A tryptophan on one of the target's helices is the landmark of this site, with a second tryptophan a turn away and acidic and hydrophobic side chains on nearby strands and loops. The target is a DNA polymerase beta-like region from Bacillota, and the binder is an antibody Fv. All structures and binding outcomes here are computed predictions, not measurements.

Target sequence: MPQGPNIVTPIVQAFLSALAAQGIQVERAMLFGSWARGEAKEGSDIDLLVVSPDFSGMPAWRRWEVLGKAAAQVMEPVEALAYSPEELDLCLEREGNFVRHVLTREQTIDYVGKSSEEEARAD

Starting antibody: VH: QVQLVQSGAEVKKPGSSVKVSCKASGGRFIRRLTSWVRQAPGQGLEWMGGILPVYGYENYAQKFQGRVTITADESTSTAYMELSSLRSEDTAVYYCARNLYIYFPRDLGVWGKGTTVTVSS VL: QSVLTQPPSVSAAPGQKVTISCSGSSSNYGSYSISWYQQLPGTAPKLLIYDSTKRASGIPDRFSGSKSGTSATLGITGLQTGDEADYYCGTLDKSPNGAAVFGGGTKLTVL

Backbone model:
């Protein structure tokens, strides 16, 4: 029985709040994978790409701790990838990169950034 | 349900190199840390390094820095470990292993069966 | 050479309880979780405990883990002859790149 992304919205918001409590202010929180496509089953992983300048210079092991603590608080199968904005830009420059594929080829829902067009406009 | 299938046993001469493969079946290869762990005869476990393709992350134990290269082929879900300048003390079983729980990448829940590498004259 | 210290061997009779200690020699390991592995003769290691206290899937509740500071303990109750194995603790080095570290191992004999 496939399920749509509205079901996980409260979980994603709780996850972002748990990150904020650790001092991580997320600028982009992009749901992808089966939940974003409306194809999820009960127990499907919640695939999330989070972008924050607070990850800049943070060692990988510290990111795993921060993400793990947030996931434990919501008690749901959140699989988050964590990038700084600079790291995200580097991913987008590389052909064949997984994150670039997600952002350019898959359906995504951004829970923090309101409109890509508004952010991308040369205003 | 995830399996790690390693390449076969190798016999090598001192000074040469060995490259061991580890093919993952099922699961999210590029989003998981694949580690290499060796065990010399009668000895304990020794972590050599690991690769996490999604982040471009590679890490090597200090002891092996400069002699070990870990790579991944995302299209075949295969990790490789190459150890150069082999010595007799490199005779060991070489395991690949992968984390089972996403935020515990060093808690190795899935193991290959091991590849025996013998270094002898 | 290992920064995690385990006793080289422990023994107990079938049906009894045993504990295996794992202690760190560096403050770099005191804040990280501990994992425990079982290695039966001639086989690859198997994860028993992750995050210091959590049993891996399929591990019976007679296996337990605890941690206090830089010291951790694996407890095994209701010992069976099939529990005879080498047991390793593992943790994360706090260096910027974070390397895994194993203890020297403990041989459990069930007498």
């Amino acid at each position: 029985m496939p399920q749509g992304p509205n079901i996980v919205t409260p979980i994603v918001q709780a996850f972002l709040s748990a990150l904020a409590a650790q001092g991580i202010q997320v600028e982009r929180a992009m749901l992808f994978g089966s939940w974003a496509r409306g194809e999820a089953k009960e127990g499907s992983d919640i695939d999330l790409l989070v972008v924050s300048p607070d990850f800049s210079g943070m060692p990988a092991w510290r990111r795993w701790e921060v993400l793990g603590k947030a996931a434990a608080q919501v008690m749901e199968p959140v699989e988050a990838l964590a990038y700084s904005p600079e790291e995200l830009d580097l991913c987008l420059e590389r052909e064949g990169n997984f994150v670039r594929h997600v952002l350019t080829r898959e359906q995504t829902i951004d829970y923090v950034g309101k409109s890509s067009e508004e952010e991308a406009r040369a205003d | 349900q995830v399996q790690l299938v390693q390449s076969g046993a190798e016999v090598k001469k001192p000074g040469s190199s060995v490259k061991v493969s580890c093919k993952a079946s099922g699961g999210r290869f590029i989003r998981r840390l694949t580690s290499w762990v060796r065990q010399a005869p009668g000895q304990g476990l020794e972590w050599m390094g690991g690769i996490l393709p999604v982040y471009g992350y590679e890490n090597y134990a200090q002891k092996f820095q400069g002699r070990v290269t870990i790579t991944a082929d995302e299209s075949t879900s295969t990790a490789y470990m190459e150890l150069s300048s082999l010595r007799s003390e490199d005779t060991a079983v070489y395991y690949c292993a992968r984390n089972l729980y996403i935020y515990f990448p060093r808690d190795l829940g899935v193991w290959g069966k091991g590849t025996t590498v013998t270094v002898s004259s | 050479q290992s920064v995690l210290t385990q006793p080289p061997s422990v023994s107990a009779a079938p049906g009894q309880k045993v504990t295996i200690s794992c202690s760190g020699s560096s403050s770099n390991y005191g804040s990280y979780s501990i994992s425990w592995y079982q290695q039966l003769p001639g086989t690859a290691p198997k994860l028993l405990i992750y995050d210091s206290t959590k049993r891996a899937s399929g591990i019976p509740d007679r296996f337990s883990g605890s941690k206090s500071g830089t010291s951790a303990t694996l407890g095994i109750t209701g010992l069976q002859t099939g529990d005879e194995a080498d047991y390793y603790c593992g943790t994360l080095d706090k260096s910027p790149n974070g390397a895994a570290v194993f203890g020297g191992g403990t041989k459990l004999t069930v007498l």

Antibody residues are marked HC (heavy chain) or LC (light chain) and numbered sequentially along each chain. Unmarked residues belong to the target. The starting antibody is the first running best.

## Arginines in CDR-H1

What does HC Arg28Gln/Arg31Thr do? The variant comes out far behind in the prediction. HC Arg28 forms salt bridges with Asp45, Asp47 and Glu79, while HC Arg31 pairs with Asp47 and Glu79 and lies against Phe32 and Phe98. With both replaced, the antibody finds no reliable placement. Removing so much positive charge from an acidic patch is a likely cause.

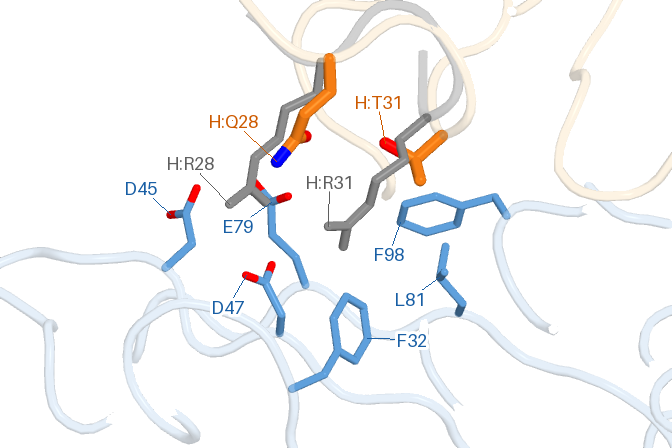
HC Arg28Gln/Arg31Thr near target Asp45, Asp47 and Glu79, with old side chains gray, new ones orange and target residues blue. Each close-up shows one of several predicted models, with close polar atoms joined by dashes; the description keeps to bonds found in a majority of the models.

## HC positions 31 and 56

How does HC Arg31Phe/Gly56Glu fare? The calculation favors it, and it becomes the running best. HC Phe31 gives up the arginine's salt bridges and rests against the hydrophobic Leu81 and Phe98, while HC Arg28 still serves the acidic patch. In CDR-H2, where glycine made no lasting contact, HC Glu56 forms a salt bridge with Arg94 and a hydrogen bond to Asn97. Either mutation could be responsible.

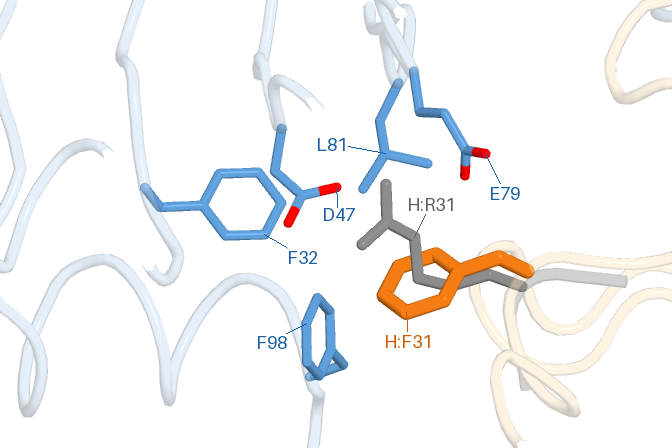
HC Arg31Phe among target Phe32, Asp47, Glu79, Leu81 and Phe98.

## A hydroxyl in CDR-H3

What follows from HC Tyr103Phe/LC Ser95Tyr? It is disfavored by the calculation. HC Tyr103 lies along Leu67, Gly68 and Ala71 and hydrogen-bonds to the backbone of Val78 and Ala80. Phenylalanine, lacking the hydroxyl, loses those bonds and the Ala71 contact, which plausibly explains the setback. In CDR-L3, LC Tyr95 also loses the serine's faint touch on Trp61.

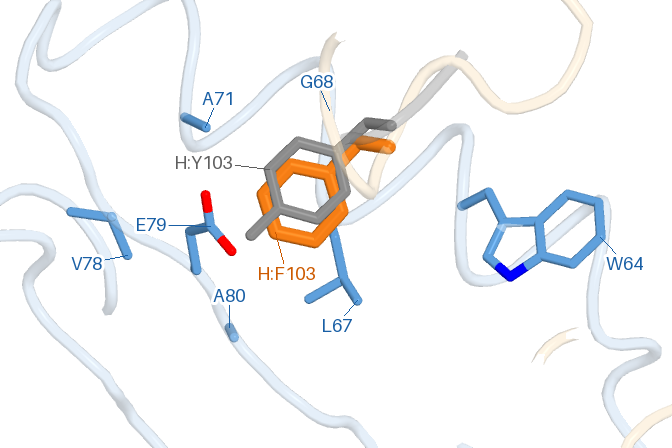
HC Tyr103Phe with target Leu67, Gly68, Ala71, Val78 and Ala80.

## Isoleucine in two loops

Where does HC Val54Ile/LC Gly98Ile land? It lands far behind in the prediction. HC Ile54 meets Leu81 and Phe98 just as valine does, and LC Ile98 turns a marginal contact with Trp61 into a fuller one. The contacts do not explain the drop, though crowding or lost loop flexibility might.

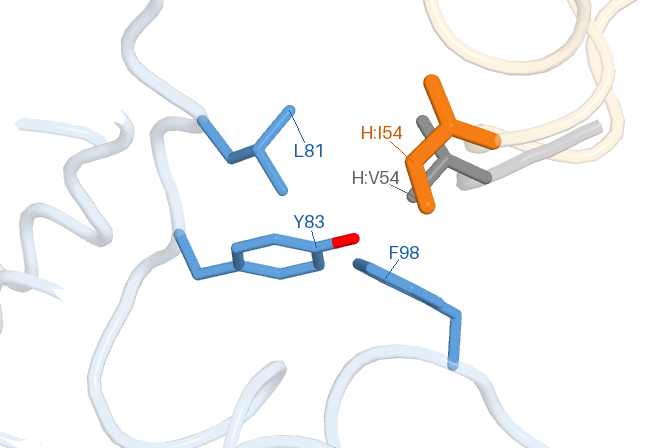
HC Val54Ile beside target Leu81, Tyr83 and Phe98.

## Conservative light-chain mutations

Does LC Ser31Thr/Leu92Val change anything? The prediction is about level, so the running best stays. LC Thr31 grazes Glu65 as serine does, and the shorter LC Val92 no longer reaches Trp61. The leucine's contact appears to count for little.

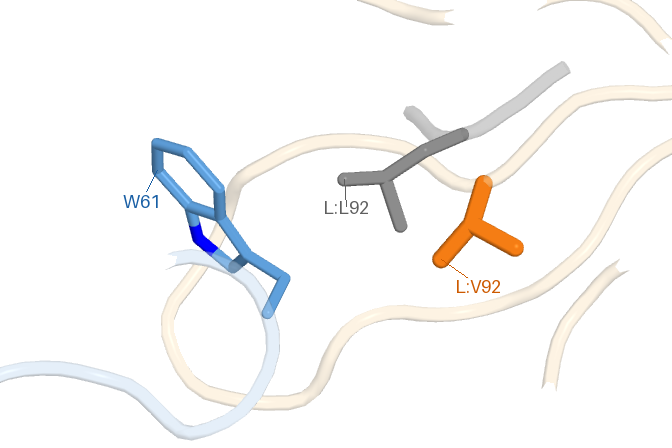
LC Leu92Val near target Trp61.

## HC positions 32 and 55

How is HC Arg32Phe/Tyr55His received? The calculation strongly disfavors it. Phenylalanine abandons the salt bridge from HC Arg32 to Glu79 and finds no other partner. HC His55 stays against Leu81 and Tyr83, but trades the tyrosine's hydrogen bond to the Ala82 backbone for one to Tyr83. The lost charge pair is a reasonable suspect, though it is not tested alone.

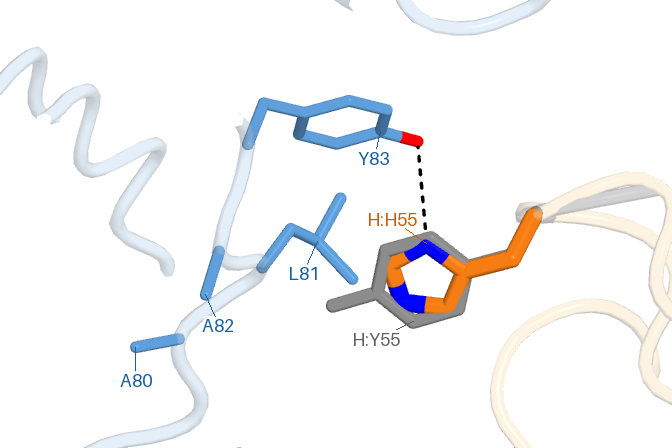
HC Tyr55His alongside target Ala80, Leu81, Ala82 and Tyr83.

## Replacing a ring on each chain

What happens with HC Phe31Thr/LC Tyr32Arg? This variant falls far behind in the prediction. HC Thr31 keeps Leu81 but loses Phe98, while LC Arg32 in CDR-L1 lies against Trp61 as the tyrosine does. Both variants with threonine at HC position 31 fare badly, hinting that it is too small, although each carries another mutation.

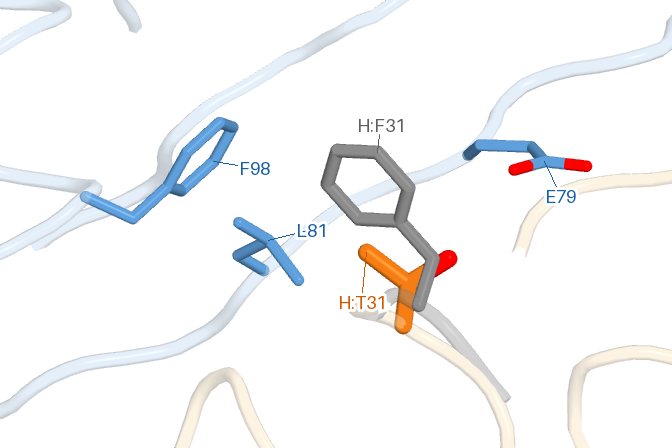
HC Phe31Thr with target Glu79, Leu81 and Phe98.

## HC positions 28 and 103

What comes of HC Arg28His/Tyr103Trp? It is heavily disfavored, and the calculation yields no dependable arrangement of the complex. Histidine is shorter than arginine and mostly uncharged, a poor match for Asp45, Asp47 and Glu79. Tryptophan is bulkier than tyrosine and lacks the hydroxyl suited to the Val78 and Ala80 backbone. Either could undo the fit.

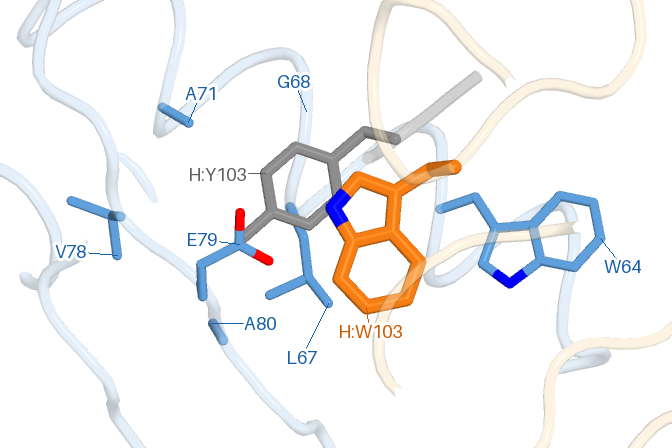
HC Tyr103Trp amid target Trp64, Leu67, Ala71, Val78 and Ala80.

## Facing the target's tryptophans

How does HC Arg106Trp/LC Asn97Asp compare? It comes out ahead in the prediction and is carried forward. HC Arg106 only skims Trp61 and Trp64, whereas the new tryptophan settles against both. LC Asp97 begins to brush Pro59, Ala60 and Trp61, and HC Leu52 gains contact with Trp64. Broad aromatic contact probably helps, but the mutations share the credit.

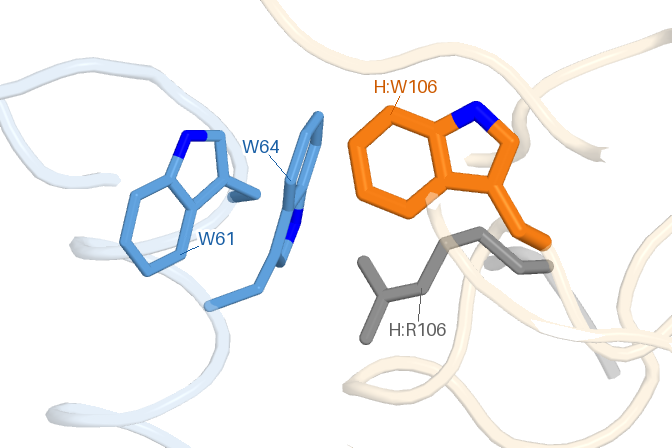
HC Arg106Trp beside target Trp61 and Trp64.

## HC positions 54 and 105

What is the effect of HC Val54Asp/Pro105Ala? The prediction puts it behind. HC Asp54 keeps the backbone hydrogen bond to Tyr83 but loses the valine's contacts with Leu81 and Phe98, a hydrophobic surface ill suited to a charge. HC Phe31 also parts from Phe98, and HC Glu56 from Asn97. HC Ala105 still meets Trp64, so the aspartate seems the likelier cause.

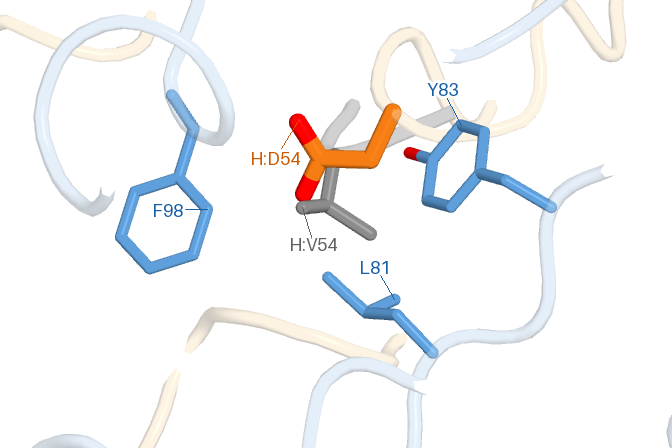
HC Val54Asp near target Leu81, Tyr83 and Phe98.

## Lysine for arginine

How does HC Arg32Lys/LC Pro96Ile turn out? It is disfavored by a wide margin in the calculation. Lysine preserves the salt bridge to Glu79, while LC Ile96 loses the proline's slight contact with Trp61. Elsewhere, HC Trp106 loses Trp61 and HC Glu56 its bond to Asn97. Arginine's shape may matter beyond its charge, or the altered CDR-L3 may disturb its neighbors.

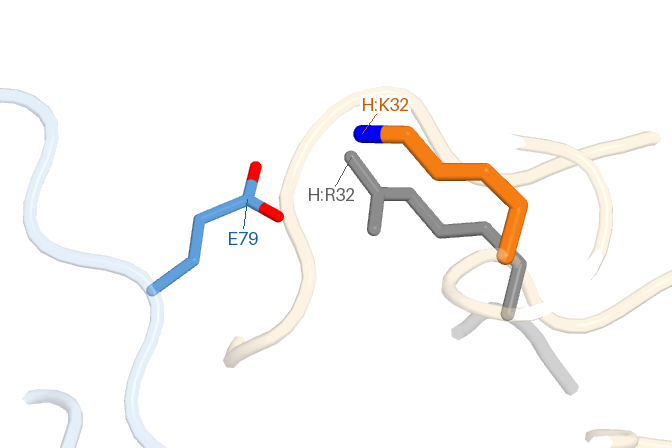
HC Arg32Lys with target Glu79.

## One aromatic for another

What about HC Phe31Trp/LC Tyr32Phe? The calculation sees little difference, and neither mutation is kept. HC Trp31 adds Phe32, Asp47 and Glu79 to its contacts with Leu81 and Phe98. However, LC Phe32 loses the tyrosine's contact with Glu65, and the bond from HC Glu56 to Asn97 disappears. Gains and losses may cancel.

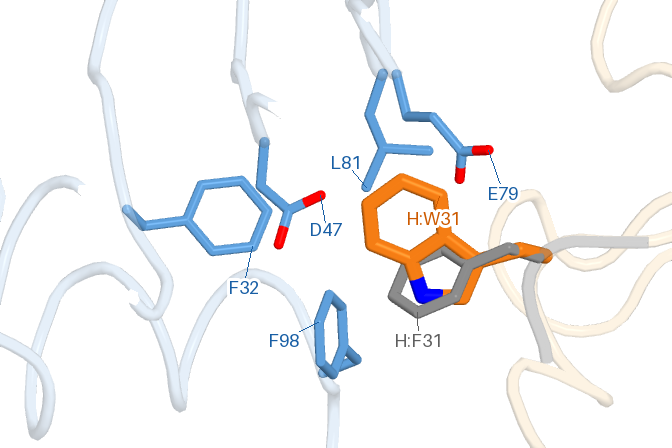
HC Phe31Trp among target Phe32, Asp47, Glu79, Leu81 and Phe98.

## Neighbors in CDR-H2

Where does HC Tyr55Val/Glu56Tyr stand? It draws roughly level in the prediction and is not adopted. HC Val55 keeps Leu81 and gains Trp64, but gives up Tyr83 and the Ala82 hydrogen bond. HC Tyr56 leaves Arg94 and Asn97 to lie against Glu87 and Cys91. New contacts elsewhere, including a hydrogen bond from LC Asp97 to the Ala60 backbone, may compensate. Neither replaced side chain looks indispensable.

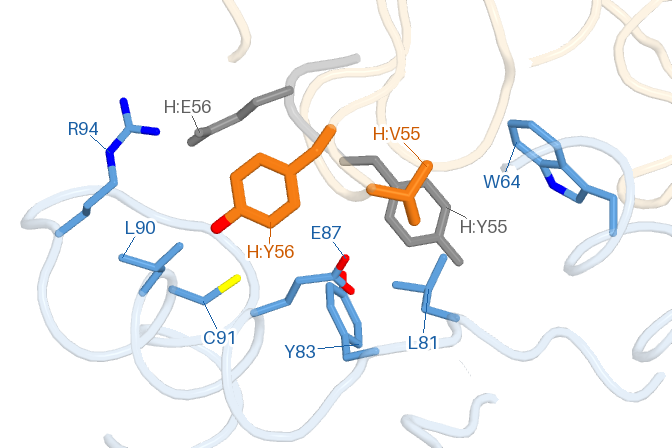
HC Tyr55Val/Glu56Tyr with target Trp64, Leu81, Tyr83, Glu87, Cys91 and Arg94.

## HC position 57 and LC position 96

What does HC Tyr57Thr/LC Pro96Gly bring? It is favored by the calculation and becomes the running best. HC Thr57 sheds only a glancing contact with Ala60. LC Gly96 makes a backbone hydrogen bond to Trp61, LC Asp97 closes on Ala60 and bonds to its backbone, and HC Phe31 reaches Phe32. Glycine may let CDR-L3 fit the helix more closely, though the threonine could also contribute.

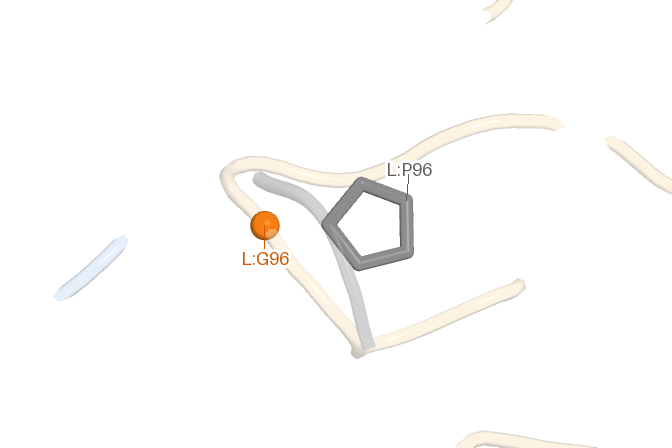
LC Pro96Gly, with no target residue close enough to be drawn.

## What the predictions favor

The best design overall carries HC Arg31Phe/Gly56Glu/Tyr57Thr/Arg106Trp and LC Pro96Gly/Asn97Asp. It comes out far ahead of the start in the prediction, with a confidently modelled interface.

Final antibody: VH: QVQLVQSGAEVKKPGSSVKVSCKASGGRFIFRLTSWVRQAPGQGLEWMGGILPVYETENYAQKFQGRVTITADESTSTAYMELSSLRSEDTAVYYCARNLYIYFPWDLGVWGKGTTVTVSS VL: QSVLTQPPSVSAAPGQKVTISCSGSSSNYGSYSISWYQQLPGTAPKLLIYDSTKRASGIPDRFSGSKSGTSATLGITGLQTGDEADYYCGTLDKSGDGAAVFGGGTKLTVL

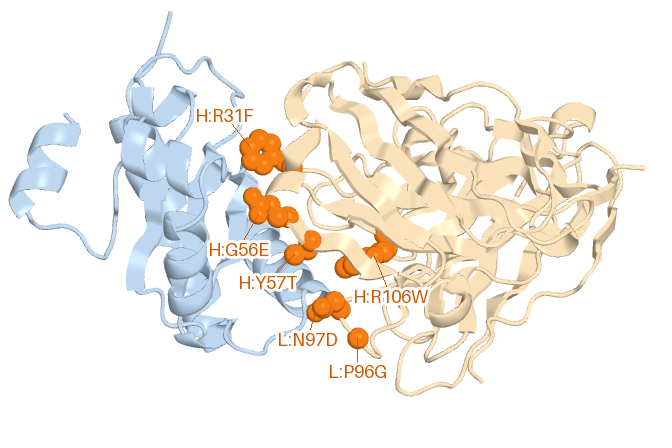
The whole final complex, with the target pale blue, the antibody pale orange and side chains that differ from the start as orange spheres.

Although every variant pairs two mutations, a pattern emerges. The predictions favor HC Arg28 and HC Arg32 against the acidic patch of Asp45, Asp47 and Glu79. Beside it, Leu81 and Phe98 suit a large aromatic at HC position 31 and valine at HC position 54. HC Tyr103 offers a ring to the helix and a hydroxyl to the neighboring strand, while HC positions 55 and 56 allow more variety.

Around Trp61 and Trp64, the favored design places HC Trp106 against the rings and LC Gly96 and LC Asp97 near the start of the helix, with LC Lys94 pairing with Glu65.

The predictions argue against replacing HC Arg28, HC Arg32 or HC Tyr103, even with close relatives. They also caution against threonine at HC position 31, charge or extra bulk at HC position 54, and isoleucine at LC positions 96 and 98.